Scientist: The target is a DUF1499 domain-containing protein from unclassified Endozoicomonas, possibly just one domain of it: MSCPDTPNCVSSQATGDQYIAPLVAPESTSKSNTPEIKQTLIDILSRWPRTEVTSNKNNIITAVISSRWMGFKDDLVLVVNNDESVDVRSSSRTGHYDFGVNRERVEELRGDLTR

The starting antibody Fv, numbered sequentially along its heavy (H:) and light (L:) chains, is: VH: QVQLQESGPGLVKPSETLSLTCTVSGGSIIVRDVYWGWIRQPPGKGLEWIGSISHTGTTQYNPSLKSRVTISVDTSKNQFSLKMNSMTAADTAVYYCARVGGPDEGSEDVEVYLAFPYWGQGTLVTVSS VL: QSALTQPPSVSGAPGQRVAISCTGSSAISDDGNYVHWYQQLPRTAPKLLIYGNSKRASGVPDRFSGSQSGTSASLVITGLQPEDEADYFCQSLDSRLKSLVFGTGTKVTVL

Colleague: Every structure and every change in binding here is predicted, not measured.

Scientist: Is H:V110I bad news for binding?

Colleague: No, the predicted news is neutral, so the starting design remains our reference. In CDR-H3, H:Val110 packs against the target's Arg50, while the longer isoleucine only grazes its Val101. H:Tyr35 gains hydrogen bonds to the target backbone at Phe99 and Gly100. Against that, H:Glu111 nears the like-charged Asp74, H:Gln60 leaves Gly100, and L:Tyr34 leaves Trp69. These shifts may cancel out.

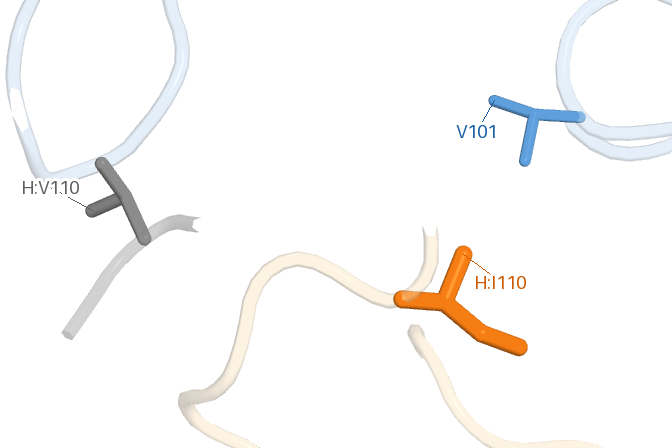
H:V110I near target Val101, with the old binder overlaid on the new pose; old side chains are gray, new ones orange and target residues blue. These views use one predicted model apiece and draw its polar contacts as dashes; the text counts only contacts that most of the models share.

Scientist: Characterise the effect of L:S99H on binding.

Colleague: Unfavourable: predicted binding suffers, so we keep the serine. Both residues merely brush the target's Tyr97 from this CDR-L3 position, so the contacts don't explain the loss.

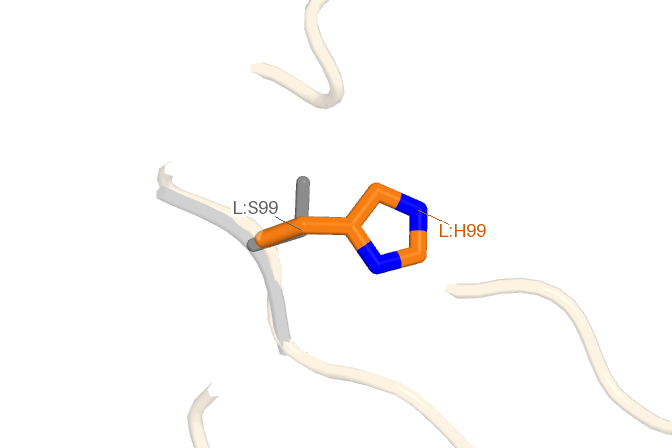
L:S99H, with no target residue near enough to draw.

Scientist: Does H:S52W leave binding unchanged?

Colleague: No, predicted binding falls sharply, and we drop it. H:Ser52 in CDR-H2 sits against the target's Phe99, which is also surrounded by H:Tyr35, H:Trp49, H:Gln60, H:Leu114 and L:Leu100. With tryptophan, there is no reliable placement of the antibody on the target. I suspect the bulky indole takes space that Phe99 needs.

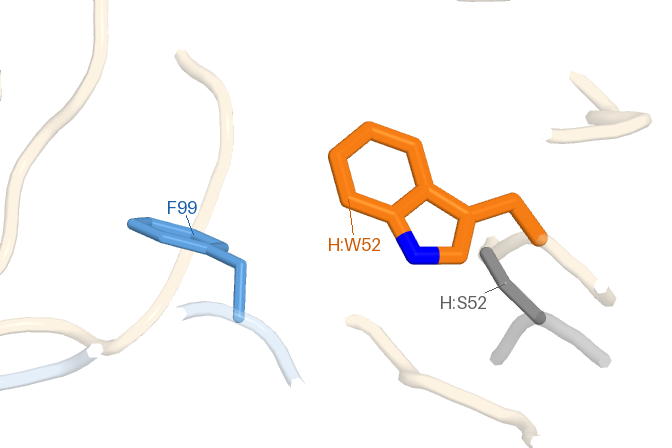
H:S52W beside target Phe99.

Scientist: L:L100Y: keep or toss?

Colleague: Toss; binding is expected to worsen. L:Leu100 in CDR-L3 forms another wall of that pocket around Phe99. The tyrosine design has an uncertain pose, so I can't describe new contacts, but a rigid ring with a polar tip may fit less well than leucine.

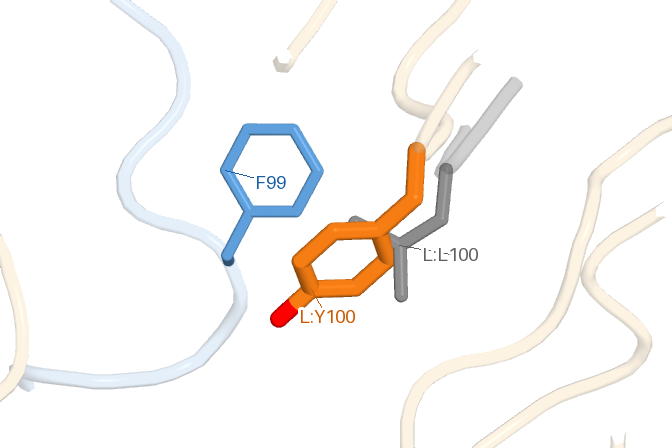
L:L100Y beside target Phe99.

Scientist: Would H:E111P hurt binding?

Colleague: No, the prediction is about level, and the reference stands. H:Glu111 in CDR-H3 lies against the target's Trp69, whereas proline rests on Val101. H:Val110 also reaches Val101, H:Asp109 forms a salt bridge with Arg50, and H:Tyr35 hydrogen-bonds to the Phe99 backbone. H:Gln60 loses Gly100 and L:Tyr34 loses Trp69. The loop seems able to swap partners at little net cost.

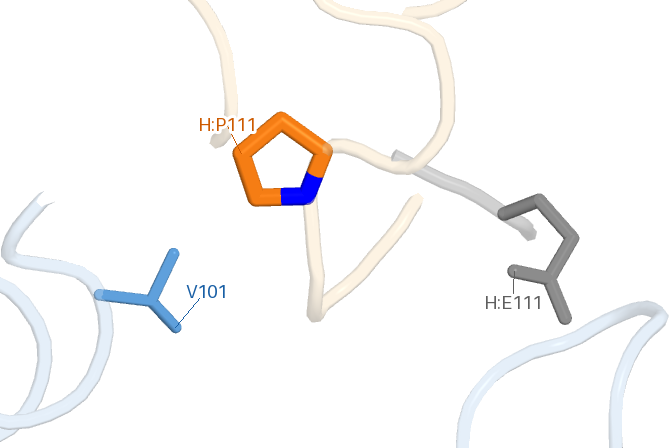
H:E111P near target Val101, with the old binder overlaid on the new pose.

Scientist: How would you describe the effect of H:R32G + H:Y35Q + H:T58V?

Colleague: Strongly unfavourable for predicted binding, so none carries forward. In CDR-H1, H:Arg32 makes salt bridges with the target's helical Glu108 and Asp112, and H:Tyr35 packs against Phe99. In CDR-H2, H:Thr58 touches Arg103 and hydrogen-bonds to Glu104. The mutations remove a positive charge, an aromatic ring and a hydroxyl together, and no dependable pose emerges. Any of them could be responsible.

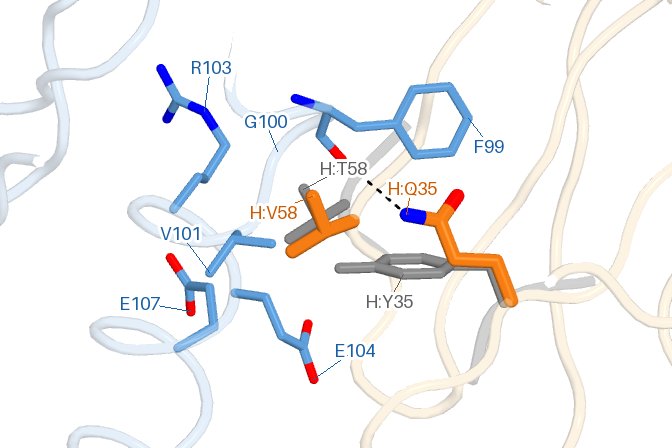
H:T58V and H:Y35Q with target Phe99, Gly100, Val101, Arg103, Glu104 and Glu107.

Scientist: Does binding stay the same with L:Y34T?

Colleague: No, predicted binding goes up, and this becomes the reference. L:Tyr34 in CDR-L1 leans on the target's Trp69, while the smaller threonine makes no lasting contact. Losing a contact doesn't itself explain a gain. Perhaps removing the ring lets neighbouring loops settle more comfortably.

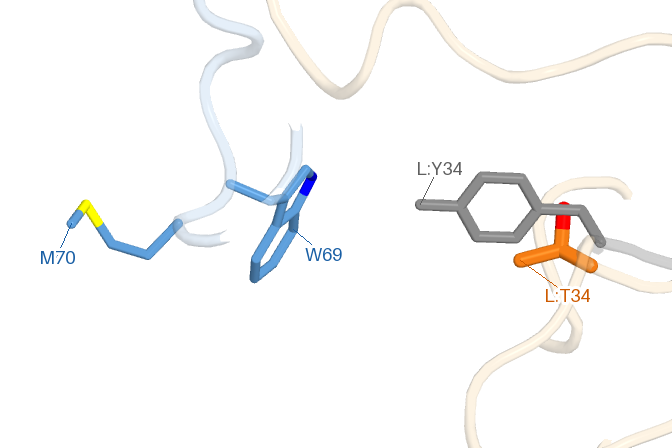
L:Y34T near target Trp69 and Met70.

Scientist: Keep or toss H:Y35V + H:E111D?

Colleague: Toss; modelled binding worsens. Valine scarcely reaches the target's Phe99, where H:Tyr35 packs. In the current reference, H:Glu111 forms a salt bridge with Arg50 and touches Ser67. The shorter aspartate instead lies against Trp69 and makes a backbone hydrogen bond with it, and H:Val112 joins it there. Those additions apparently don't cover the losses, though I can't separate the two mutations.

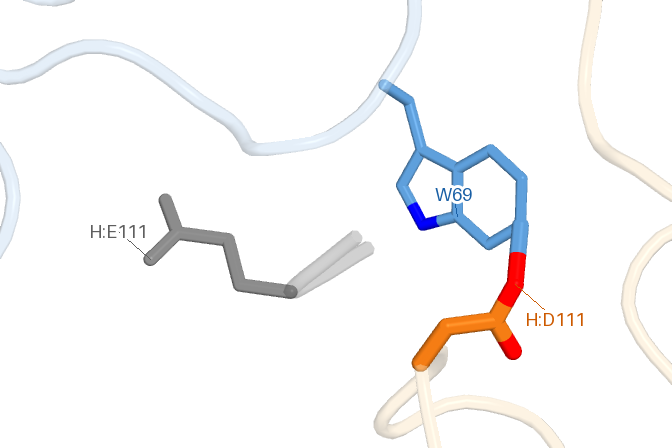
H:E111D beside target Trp69, with the old binder overlaid on the new pose.

Scientist: Is H:Y35F + H:E111Q bad news?

Colleague: No, good news: predicted binding rises, and both enter the reference. Phenylalanine sheds the tyrosine hydroxyl but keeps a ring against the target's Phe99. Neutral glutamine gives up Arg50 and Ser67 to pack on Val101. H:Gln60 also switches its hydrogen bond from Tyr97 to the Phe99 backbone. So the Arg50 salt bridge looks dispensable, and lost ring packing becomes the likelier problem in the previous design. Neither mutation can claim the gain alone.

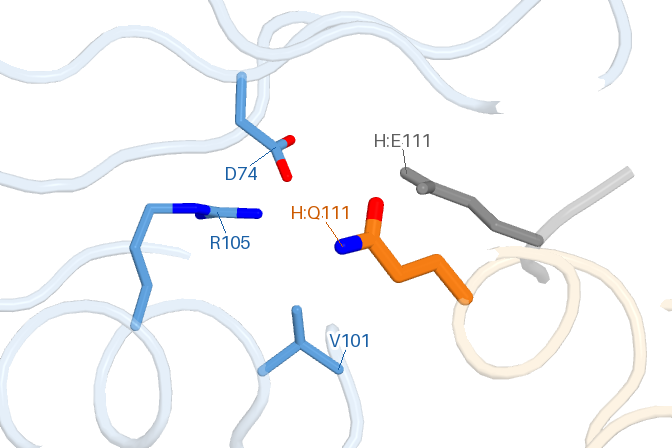
H:E111Q with target Asp74, Val101 and Arg105.

Scientist: Characterise the effect of H:S107D + L:D30E + L:S95D.

Colleague: Neutral: predicted binding is essentially unaltered, and we don't adopt them. Position H:107 in CDR-H3 and position L:30 in CDR-L1 have no persistent target contact before or after. In CDR-L3, aspartate packs against the target's His96 and Tyr97, which L:Ser95 only skims. That closer contact brings no evident benefit in this combination.

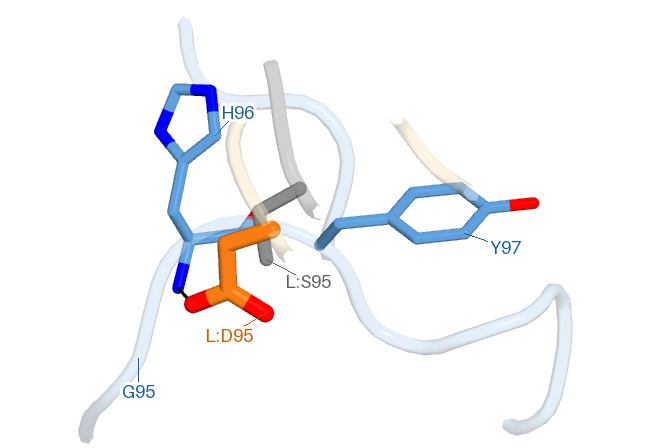
L:S95D with target Gly95, His96 and Tyr97.

Scientist: Does H:T58V + H:Y113F + L:G32I leave binding unchanged?

Colleague: No, computed binding improves, making this the reference. H:Val58 keeps the target's Arg103 and trades threonine's contact and hydrogen bond with Glu104 for packing on Glu107. In CDR-H3, H:Tyr113 only grazes Trp69, but phenylalanine settles on Val101. In CDR-L1, L:Gly32 has no stable contact, while isoleucine reaches Phe72 and Gly95. H:Ser52 also regains Phe99, and H:Gln60 moves its hydrogen bond back to Tyr97.

Added nonpolar packing is a plausible cause, though the credit belongs to the set. The result also suggests H:T58V alone doesn't explain the poor showing of the earlier design containing it.

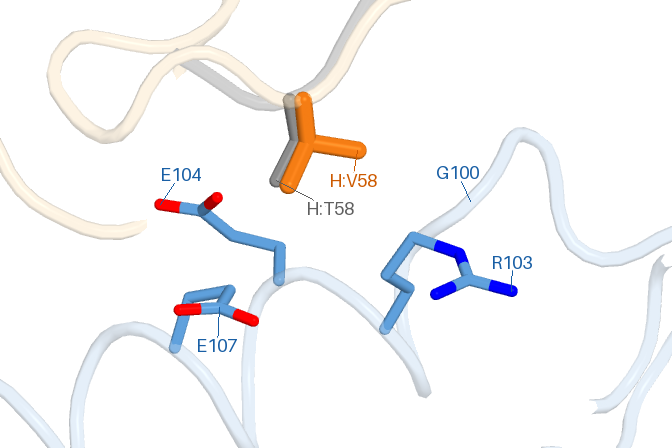
H:T58V with target Gly100, Arg103, Glu104 and Glu107.

Scientist: H:F113W + L:T34P + L:L93Y: keep or toss?

Colleague: Toss; predicted binding is much worse. Tryptophan keeps the target's Val101 and adds Trp69 and Phe72. Proline touches Trp69, which L:Thr34 leaves alone, and tyrosine at L:93 in CDR-L3 packs on Tyr97 as leucine does. The extra contacts don't account for the drop. Larger rings might crowd the interface, or proline might distort CDR-L1.

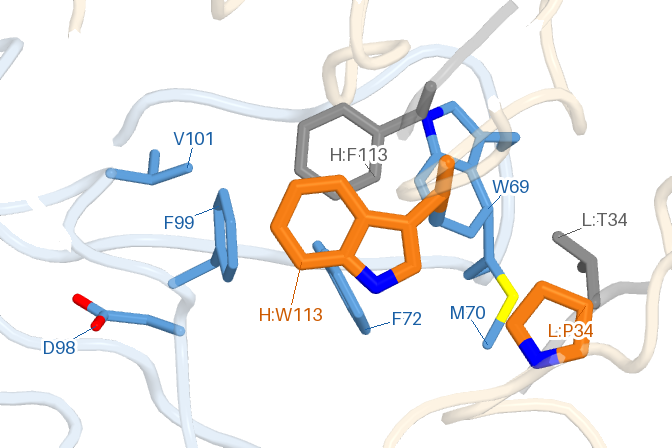
H:F113W and L:T34P with target Trp69, Met70, Phe72, Asp98, Phe99 and Val101.

Scientist: Is L:G52M a setback for binding?

Colleague: No, it's predicted to be neutral, so glycine stays. L:Gly52 in CDR-L2 has no regular partner on the target, and methionine just brushes Met70. H:Val110 picks up Val101 too, but these additions seem too marginal to matter.

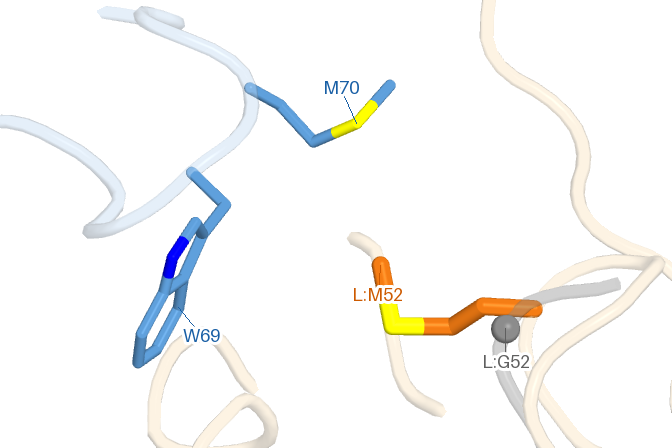
L:G52M near target Trp69 and Met70.

Scientist: What's the effect of H:S52T + L:G52Y?

Colleague: Neutral: expected binding hardly moves, and the reference holds. Threonine packs against the target's Phe99 as H:Ser52 does, so the pocket seems to tolerate one extra methyl group. Tyrosine at L:52 packs on Met70, which glycine can't reach. Unless the mutations offset each other, covering Met70 again offers little.

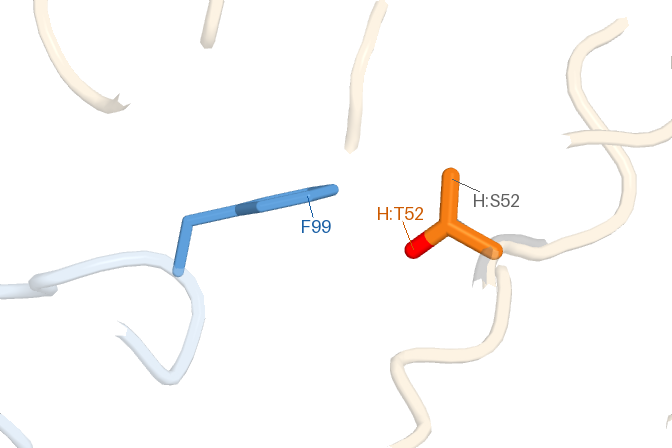
H:S52T beside target Phe99.

Scientist: Is binding unchanged by H:V58D + H:Q60Y?

Colleague: No, predicted binding drops steeply, and we keep neither. H:Val58 packs against the target's Arg103 and Glu107. H:Gln60, also in CDR-H2, hydrogen-bonds to Tyr97 and rests on Phe99 and Gly100. The mutant's pose is unreliable, so I can only infer causes: aspartate could be repelled by Glu104 and Glu107, and tyrosine may be too bulky for glutamine's place.

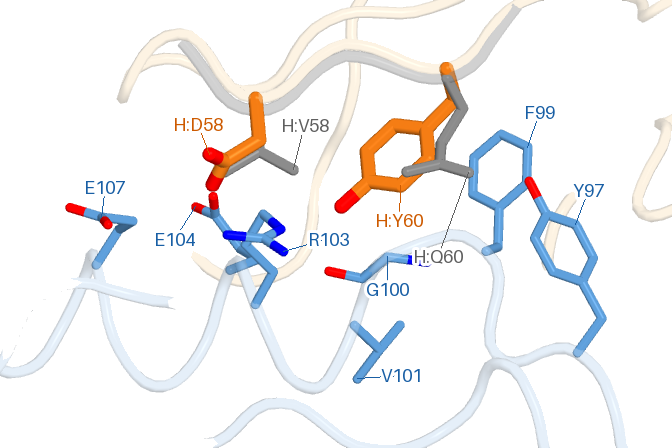
H:Q60Y and H:V58D overlaid on the earlier design's pose, with target Tyr97, Phe99, Gly100, Val101, Arg103, Glu104 and Glu107.

Scientist: Keep or toss H:S52E?

Colleague: Toss; modelled binding is far worse. Glutamate hardly touches the target's Phe99, where serine packs, and a new contact between L:Leu93 and Phe99 doesn't rescue it. A charge is probably costly in this largely nonpolar pocket. Taken with tryptophan and threonine, the result suggests H:52 needs something small and uncharged.

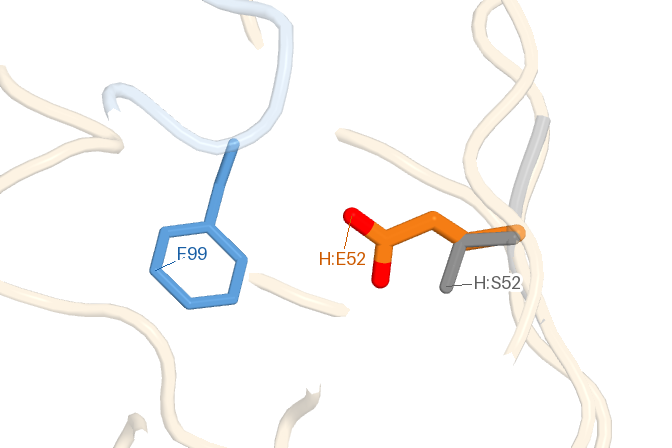
H:S52E beside target Phe99.

Scientist: Which design comes out best overall?

Colleague: The current reference, carrying H:Y35F + H:T58V + H:E111Q + H:Y113F + L:G32I + L:Y34T. It has a confidently modelled interface and is predicted to bind far better than the start.

Its sequence is: VH: QVQLQESGPGLVKPSETLSLTCTVSGGSIIVRDVFWGWIRQPPGKGLEWIGSISHTGVTQYNPSLKSRVTISVDTSKNQFSLKMNSMTAADTAVYYCARVGGPDEGSEDVQVFLAFPYWGQGTLVTVSS VL: QSALTQPPSVSGAPGQRVAISCTGSSAISDDINTVHWYQQLPRTAPKLLIYGNSKRASGVPDRFSGSQSGTSASLVITGLQPEDEADYFCQSLDSRLKSLVFGTGTKVTVL

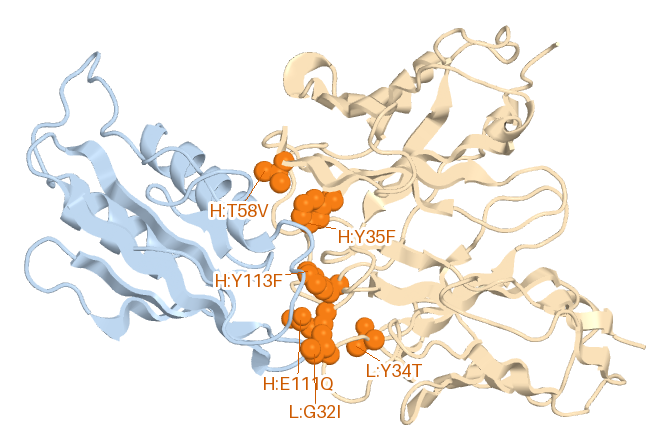
The final complex, with the target pale blue, the binder pale orange and side chains that differ from the start shown as orange spheres.

Scientist: So what does this target want from a binder?

Colleague: The predictions favour a snug, uncharged pocket around the target's Phe99, built from H:Phe35, H:Trp49, H:Ser52, H:Gln60, H:Val100, H:Leu114 and L:Leu100. They point to a ring at H:35, a small residue at H:52 and leucine over tyrosine at L:100. Beside the pocket, the best design covers Val101 with H:Phe35 and H:Phe113, and Phe72 with L:Ile32. It holds Tyr97 through L:Leu93, L:Lys98 and a hydrogen bond from H:Gln60.

The target's acidic helix takes different chemistry. H:Arg32 pairs with Glu108 and Asp112, H:Ser54 and H:Thr56 hydrogen-bond to Glu104, H:His55 does so to Glu108, and H:Val58 packs on Arg103 and Glu107. Most of those partners are never varied alone, so their importance is inferred from the modelled structure.

The predictions argue against bulk or negative charge at H:52 and histidine at L:99 and, more tentatively, against an acid at H:58 or larger rings at H:60, H:113 and L:93. They favour threonine over tyrosine at L:34 and show no reward for extra contact with the target's Trp69 or Met70.